Side-chain replacements in a nanobody against ureidoglycolate hydrolase

A site made mostly of loops poses a mixed chemical problem: exposed backbone groups, charged side chains and small nonpolar patches lie close together, and a binder has to compensate for the water it displaces from the polar ones. Here that site belonged to ureidoglycolate hydrolase from the Rhizobium/Agrobacterium group, and the binder was a nanobody (VHH). All structures and binding outcomes were computed rather than measured.

Target sequence: MISIVPQPLTQETFAPYGLVSGLTEVGSLLIEDAFGATEDAQKPVLQVVKIASPQQIVVIKQLEAHPFSAQTFLPLDMAPSLIVVCDWNGTEGPDVATLKAFVARPDQIITYHRGVLHHKITPLAALATFAMAMRQTGRGGDTVIYELGEPVGVDPSV

Starting nanobody: QLQLVESGGGLVQAGGSLRLSCTASGRGHTMGWFRQGPGKEREFVARINLYTGRIYYADSVKGRFTISRDNAKNTLYLQMNSLKSEDTAVYYCAAHDGAVGGREDFYDSWGKGTRVTVSS

Structure prediction before any mutation:
Amino acid sequence: MISIVPQPLTQETFAPYGLVSGLTEVGSLLIEDAFGATEDAQKPVLQVVKIASPQQIVVIKQLEAHPFSAQTFLPLDMAPSLIVVCDWNGTEGPDVATLKAFVARPDQIITYHRGVLHHKITPLAALATFAMAMRQTGRGGDTVIYELGEPVGVDPSV
Amino acid sequence: QLQLVESGGGLVQAGGSLRLSCTASGRGHTMGWFRQGPGKEREFVARINLYTGRIYYADSVKGRFTISRDNAKNTLYLQMNSLKSEDTAVYYCAAHDGAVGGREDFYDSWGKGTRVTVSS
């Protein structure tokens, strides 16, 4: 199984895939792009999910994309997370050679650009809670799943 | 949204060549070309990831068309060689801020198009 090593999540390195936001001082943060969507996805959704611990090595078996909406994840606790993204190969699906992994600090908020291939949010702690914000179609169809032909291991160094 | 302006379309003989240009008001992450032939739906032609330089072509144009960019001029090019009558279409420049594929509905910014007619 081929393995990749994650890098620190920064806006500079993440820019092709989305926004990295965070608030380190007293004040407020406005994420204007959090609800980007086509006309097909007009229903705003705020979802809270609690996710149990990952494996020691995270195995990437599938990626997903949201054709109609941007998607934002906000950590609700002090857990780092693994972010995995990939470029497209034509219209067919992931270009696996472009797979990249990042470690997000607990204070980093992630907004994926609409249509970006990514792995589901994966905490690097035993248990983590996230808020997820996006617009939805109200009828499904905004999550497209792509199975990888060969699984890829990610060995986080947190 | 980016403002995108195509140019370079025209009438060309089969087997000939033509170079399209797309001047952009700013920078997207993915830029590409689509085309719409008479009575057909708009279809993907080519795209480039502007951060990594990776390029993807539709099978119907692979080996004949070349996408490229002049970073200094914020201009995307499509060099079309060995043109066929089937290449007759309005060609559109398109852009998106993220690393996306060739599905038309991913792209938020579109030019008005430039017409290419390939005569036999």

Numbering ran sequentially along each chain, with no antibody scheme. Each design was made from the current lead, initially the starting nanobody, and compared with it.

Introducing V100F gave a large decline in predicted binding. The binder's V100 had rested against target G115, and with phenylalanine there the complex could not be modelled reliably. Packing on a glycine means lying close to the target backbone, which probably left too little room for a ring.

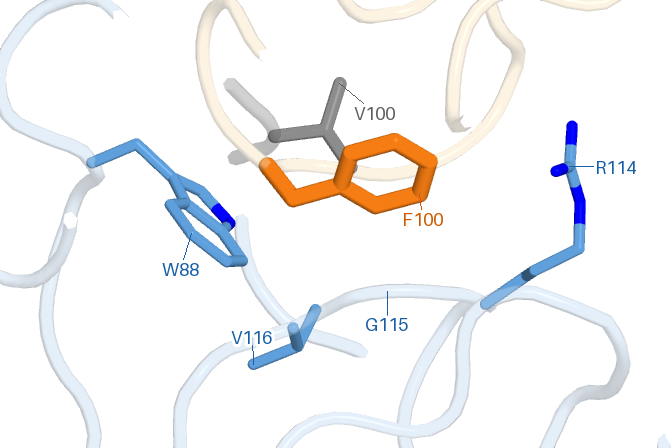
V100F beside target W88, R114, G115 and V116, with the old side chain gray, the new one orange and target residues blue. These views use one predicted model apiece and draw its polar contacts as dashes; the text goes by what most predictions agree on, which may be fewer bonds.

Predicted affinity following D105E turned out lower. Binder D105 had hydrogen bonded to target R114 through its backbone, and the variant had no dependable placement. Glutamate offers the same backbone and carries the same charge one carbon farther out, so that contact did not explain the loss.

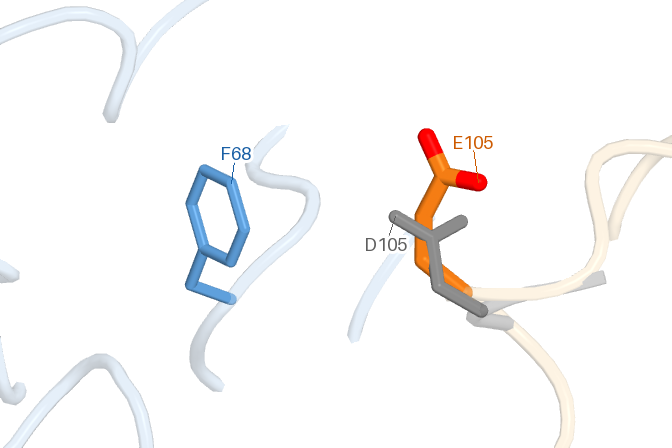
D105E with target F68.

With G102A, the binder was predicted to hold the target more tightly. Binder G102 had only grazed target G90 and T91, whereas alanine packed against T91. The added methyl group plausibly filled a small gap beside this target loop. This design became the current lead.

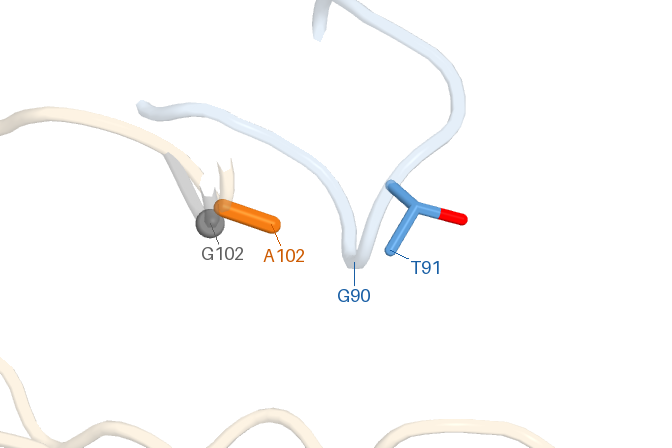
G102A beside target G90 and T91.

G101D counted as a heavy loser for computed binding. The glycine had made glancing contact with target W88, and no trustworthy complex emerged with aspartate. A carboxylate may have been costly to bury near the indole ring, or the binder loop may have needed the backbone freedom of glycine.

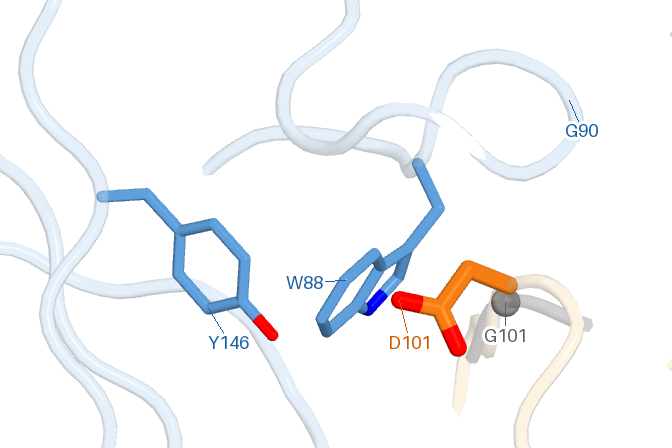
G101D laid onto the earlier design's pose, with target W88, G90 and Y146.

In the H96L variant, modelled binding was far weaker than in the current lead. Binder H96 had formed a hydrogen bond to the backbone of target R114, while the variant's position on the target was uncertain. A leucine side chain cannot hydrogen bond, which suggested that this spot needed a polar group.

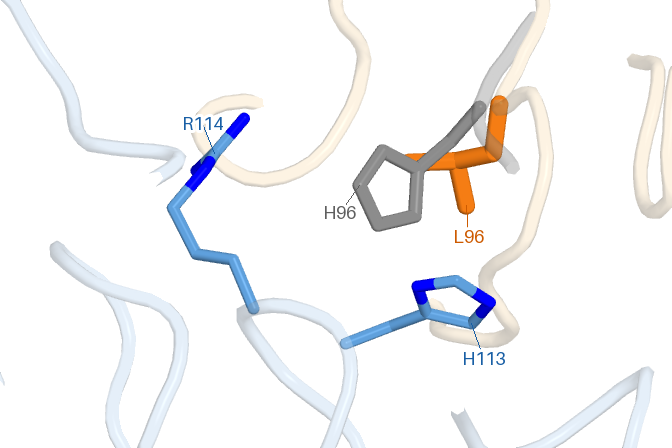
H96L superimposed on the earlier design's pose, with target H113 and R114.

For V100E, binding was expected to be much weaker than the current lead's. Valine's contact with target G115 gave way to a complex with no convincing arrangement. Glutamate is both longer and charged, and it probably fitted poorly where a compact hydrocarbon had met the target backbone.

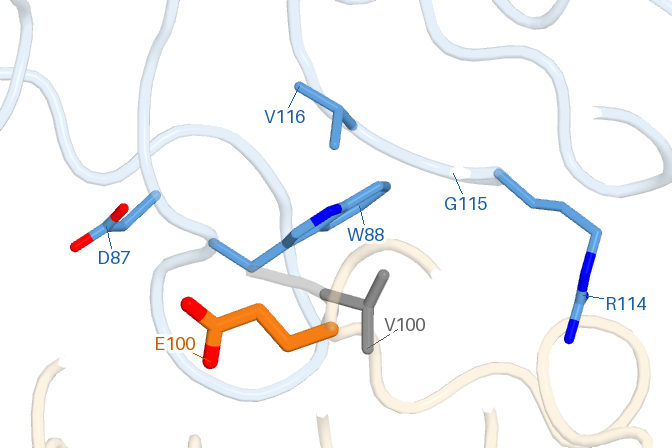
V100E among target D87, W88, R114, G115 and V116.

Introducing V100W brought a steep drop in predicted binding. The model again failed to settle the nanobody on the target once the valine next to target G115 was gone. Together with phenylalanine, the still larger tryptophan pointed to a limit on space at this position.

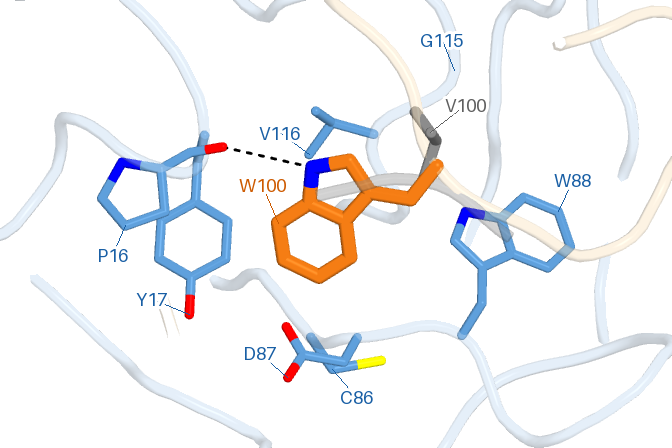
V100W with target P16, Y17, W88, G115 and V116.

Computed affinity following E104A/D105Q came out higher. Binder position 104 had no lasting target contact before or after, and Q105 kept the backbone hydrogen bond to target R114. Elsewhere, binder R103 gained a salt bridge with target E92, binder R47 moved a hydrogen bond from the backbone of target G90 to that of N89, and binder A102 stopped packing against target T91.

Removing two negative charges beside R103 may have freed it to pair with the target's glutamate. That would fit the result for D105E, which kept its charge, but neither replacement could be credited alone. Both were carried forward alongside G102A.

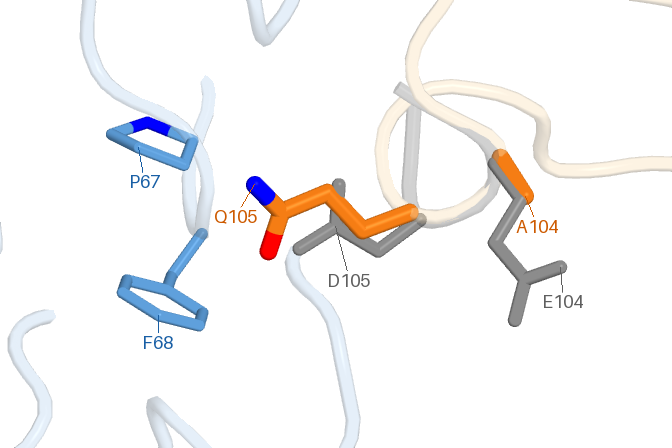
E104A/D105Q with target P67 and F68.

With H96S, the modelled binder appeared to grip the target more tightly. Histidine had packed against target R114 and bonded to its backbone, while serine hydrogen bonded to R114 without the packing. Binder H29 traded packing on target P16 for a hydrogen bond to its backbone and a contact with target H113. Binder T52 also reached P16, as binder A99 lost both its backbone bond and its packing there.

Unlike leucine, serine kept a polar group, and its small size may have let the neighboring loops resettle. H96S joined the current lead.

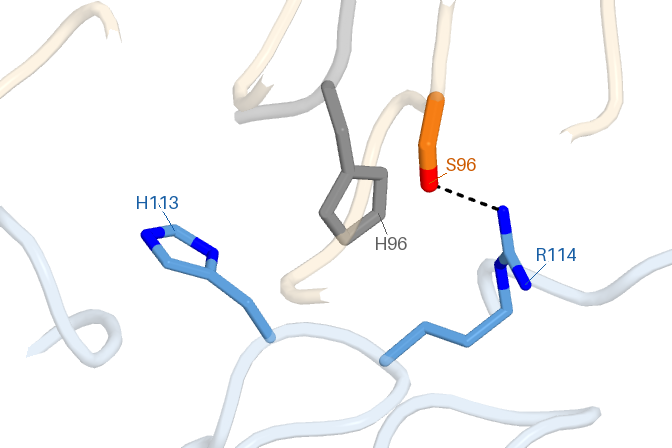
H96S beside target H113 and R114.

G101P was a loser for predicted binding. Glycine had skimmed target W88, T91 and E92, whereas proline packed against W88. Binder Y56 and A99 gained contacts with that tryptophan too, and binder A102 formed a backbone bond with target G90. However, binder R47 lost its bond to the backbone of target N89, and binder R103 no longer lay against target E92. Those losses, or proline's rigidity, may have outweighed the gains.

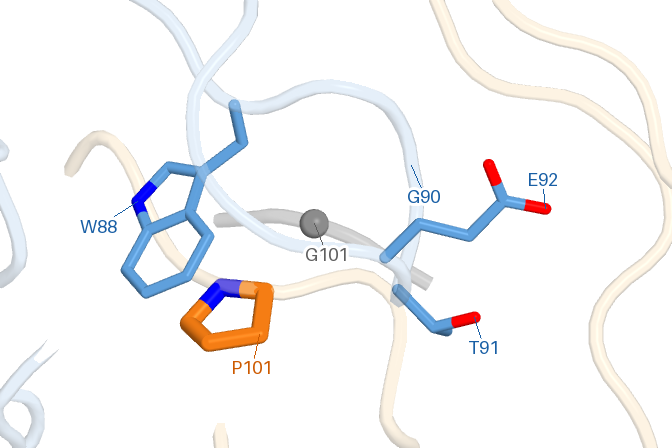
G101P with target W88, G90, T91 and E92.

In the F106Y variant, computed binding was stronger than in the current lead. Both rings lay against target P67 and F68, and both residues bonded to target R114 through their backbone, so the contacts did not account for the gain. Tyrosine's hydroxyl may simply have suited the polar edge of this patch. The replacement was kept.

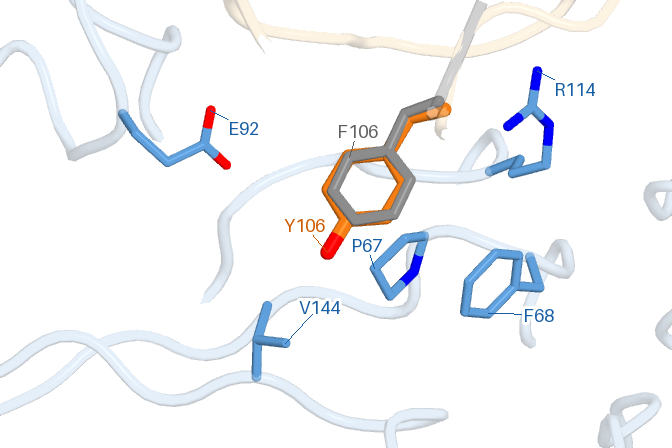
F106Y among target P67, F68, E92, R114 and V144.

For G98E, the expected binding was far weaker than the current lead's. Binder G98 had only brushed target R114, and the variant could not be placed with confidence. A nearby arginine did not guarantee a useful salt bridge, perhaps because the loop had no room for a side chain or needed a conformation that favors glycine.

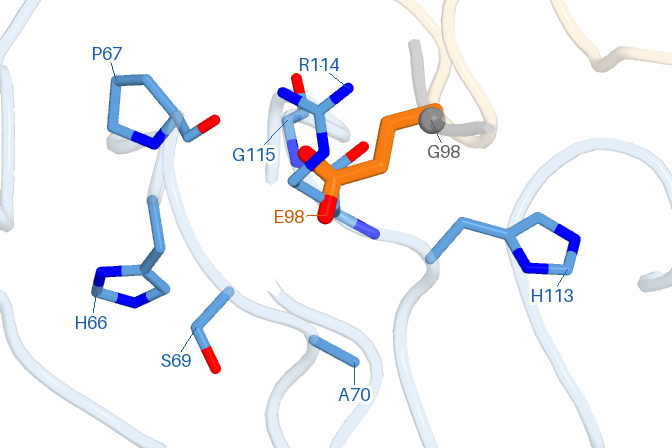
G98E laid onto the earlier design's pose, with target H66, P67, H113, R114 and G115.

Introducing V100L produced a decline in modelled binding. In the current lead, V100 made only light contact with target W88 and R114, and leucine added an equally faint touch on target G115. New contacts from binder Y56 and A99 to target W88 did not compensate. The penalty was milder than for the aromatic residues or glutamate, consistent with a preference for a compact nonpolar side chain.

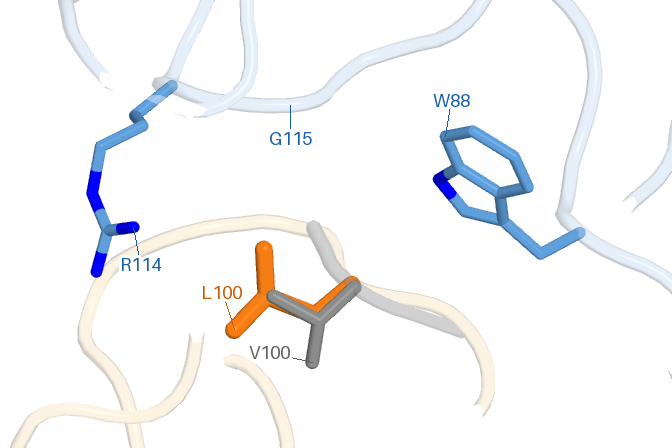
V100L beside target W88, R114 and G115.

Predicted affinity following Y56R turned out much lower. Like tyrosine, arginine bonded to the backbone of target W88 and lay along target N89 and G90, and it turned the hydrogen bond with target D95 into a salt bridge. Binder A99 gained a backbone bond to W88, but binder Y51 lost contact with target A15, and binder A102 lost its backbone bond with target T91. The rigid ring may have positioned the wider interface in a way that a flexible, charged chain could not.

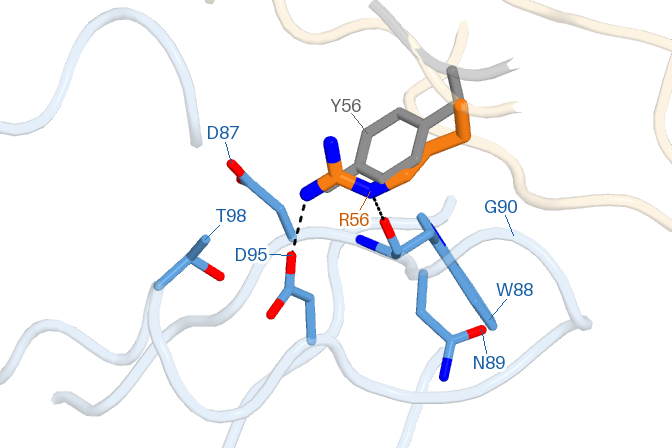
Y56R with target W88, N89, G90 and D95.

With S96E/G101M, the binder was predicted to attach far less tightly. Binder S96 had hydrogen bonded to target R114, and binder G101 had sat at the fringe of target W88, T91 and E92. The variant gave no reliable bound structure. Both replacements put long side chains where small residues had been, so crowding was plausible, though their effects could not be separated.

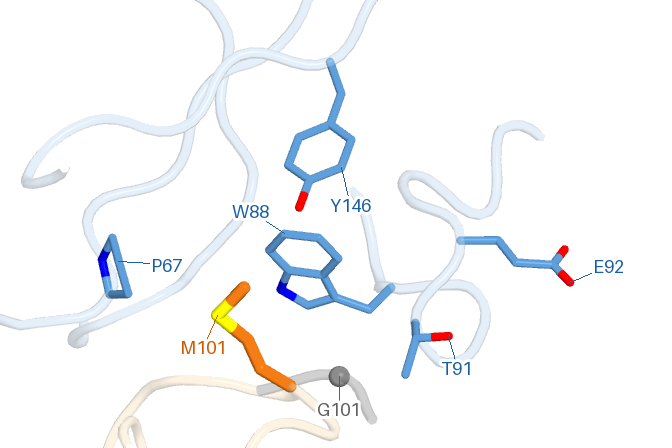
G101M with target P67, W88, T91, E92 and Y146.

Y51F/V100L came out a loser for modelled binding. Binder F51 preserved the packing against target A15 and P16, and L100 again made only marginal contacts. Binder Y56 and A99 gained contacts with target W88, while the backbone bond between binder A102 and target T91 disappeared. Since V100L alone had also ranked lower, the result said little about the hydroxyl of Y51.

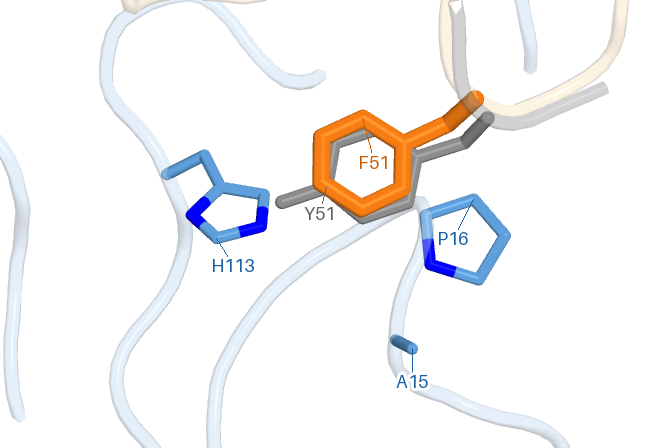
Y51F beside target A15, P16 and H113.

In the Y51S/A99Y variant, predicted binding was much weaker than in the current lead. Binder S51 still touched target P16 but no longer reached A15. Binder Y99 kept alanine's backbone bond with target R114 and its packing on V116, and added packing on target Y17 and D87 and a backbone bond to W88. Binder R47 and Y56 gained packing as well, yet binder H29 and A102 lost their bonds to the backbones of target P16 and T91, respectively. Either the missing ring at 51 or the added bulk at 99 could have disturbed the fit.

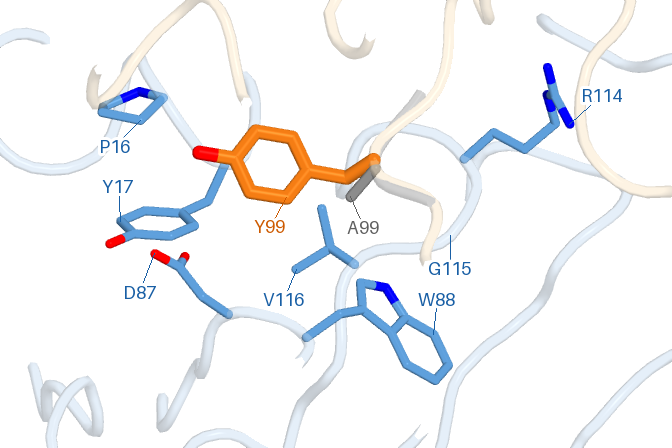
A99Y among target Y17, D87, W88, R114 and V116.

The best design overall carried H96S/G102A/E104A/D105Q/F106Y. It ranked far above the starting nanobody in predicted binding, and its interface was modelled with confidence.

Final nanobody: QLQLVESGGGLVQAGGSLRLSCTASGRGHTMGWFRQGPGKEREFVARINLYTGRIYYADSVKGRFTISRDNAKNTLYLQMNSLKSEDTAVYYCAASDGAVGARAQYYDSWGKGTRVTVSS

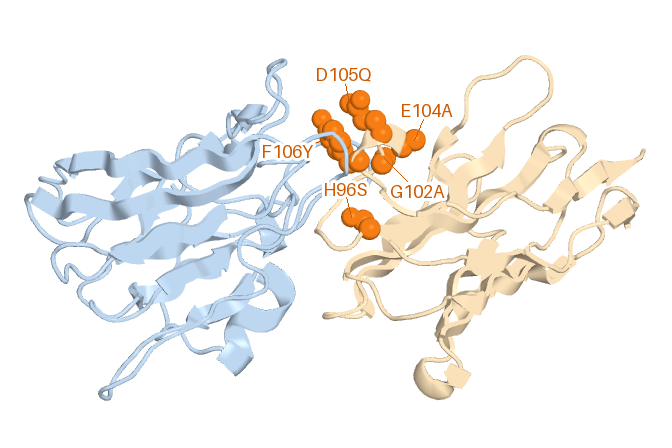
The whole final complex, with the target pale blue, the binder pale orange and side chains that differ from the start as orange spheres.

The predictions favored a binder that surrounded target R114 with polar partners: salt bridges from D97 and D108, a hydrogen bond from S96, and backbone bonds from A99 and Y106. A second group held the target stretch from D87 to T98. There, binder R47 and Y56 bonded to the target backbone, Y56 also reached target D95, binder R54 paired with target D87, and binder A102 and R103 lay against target T91 and E92. Binder H29, Y51 and T52 covered the patch around target P16.

On the binder, the preferred side chains were a small neutral polar one at 96, valine at 100, alanine at 102, and tyrosine at 56 and 106, the latter against target P67 and F68. Neutral residues at 104 and 105 were favored as a pair, and glycine outranked everything tried at 98 and 101. The predictions argued against larger side chains at 100, new acidic residues at 98, 100 or 101, and leucine at 96. They also cautioned against accepting extra packing or a new salt bridge at the expense of hydrogen bonds to the target backbone.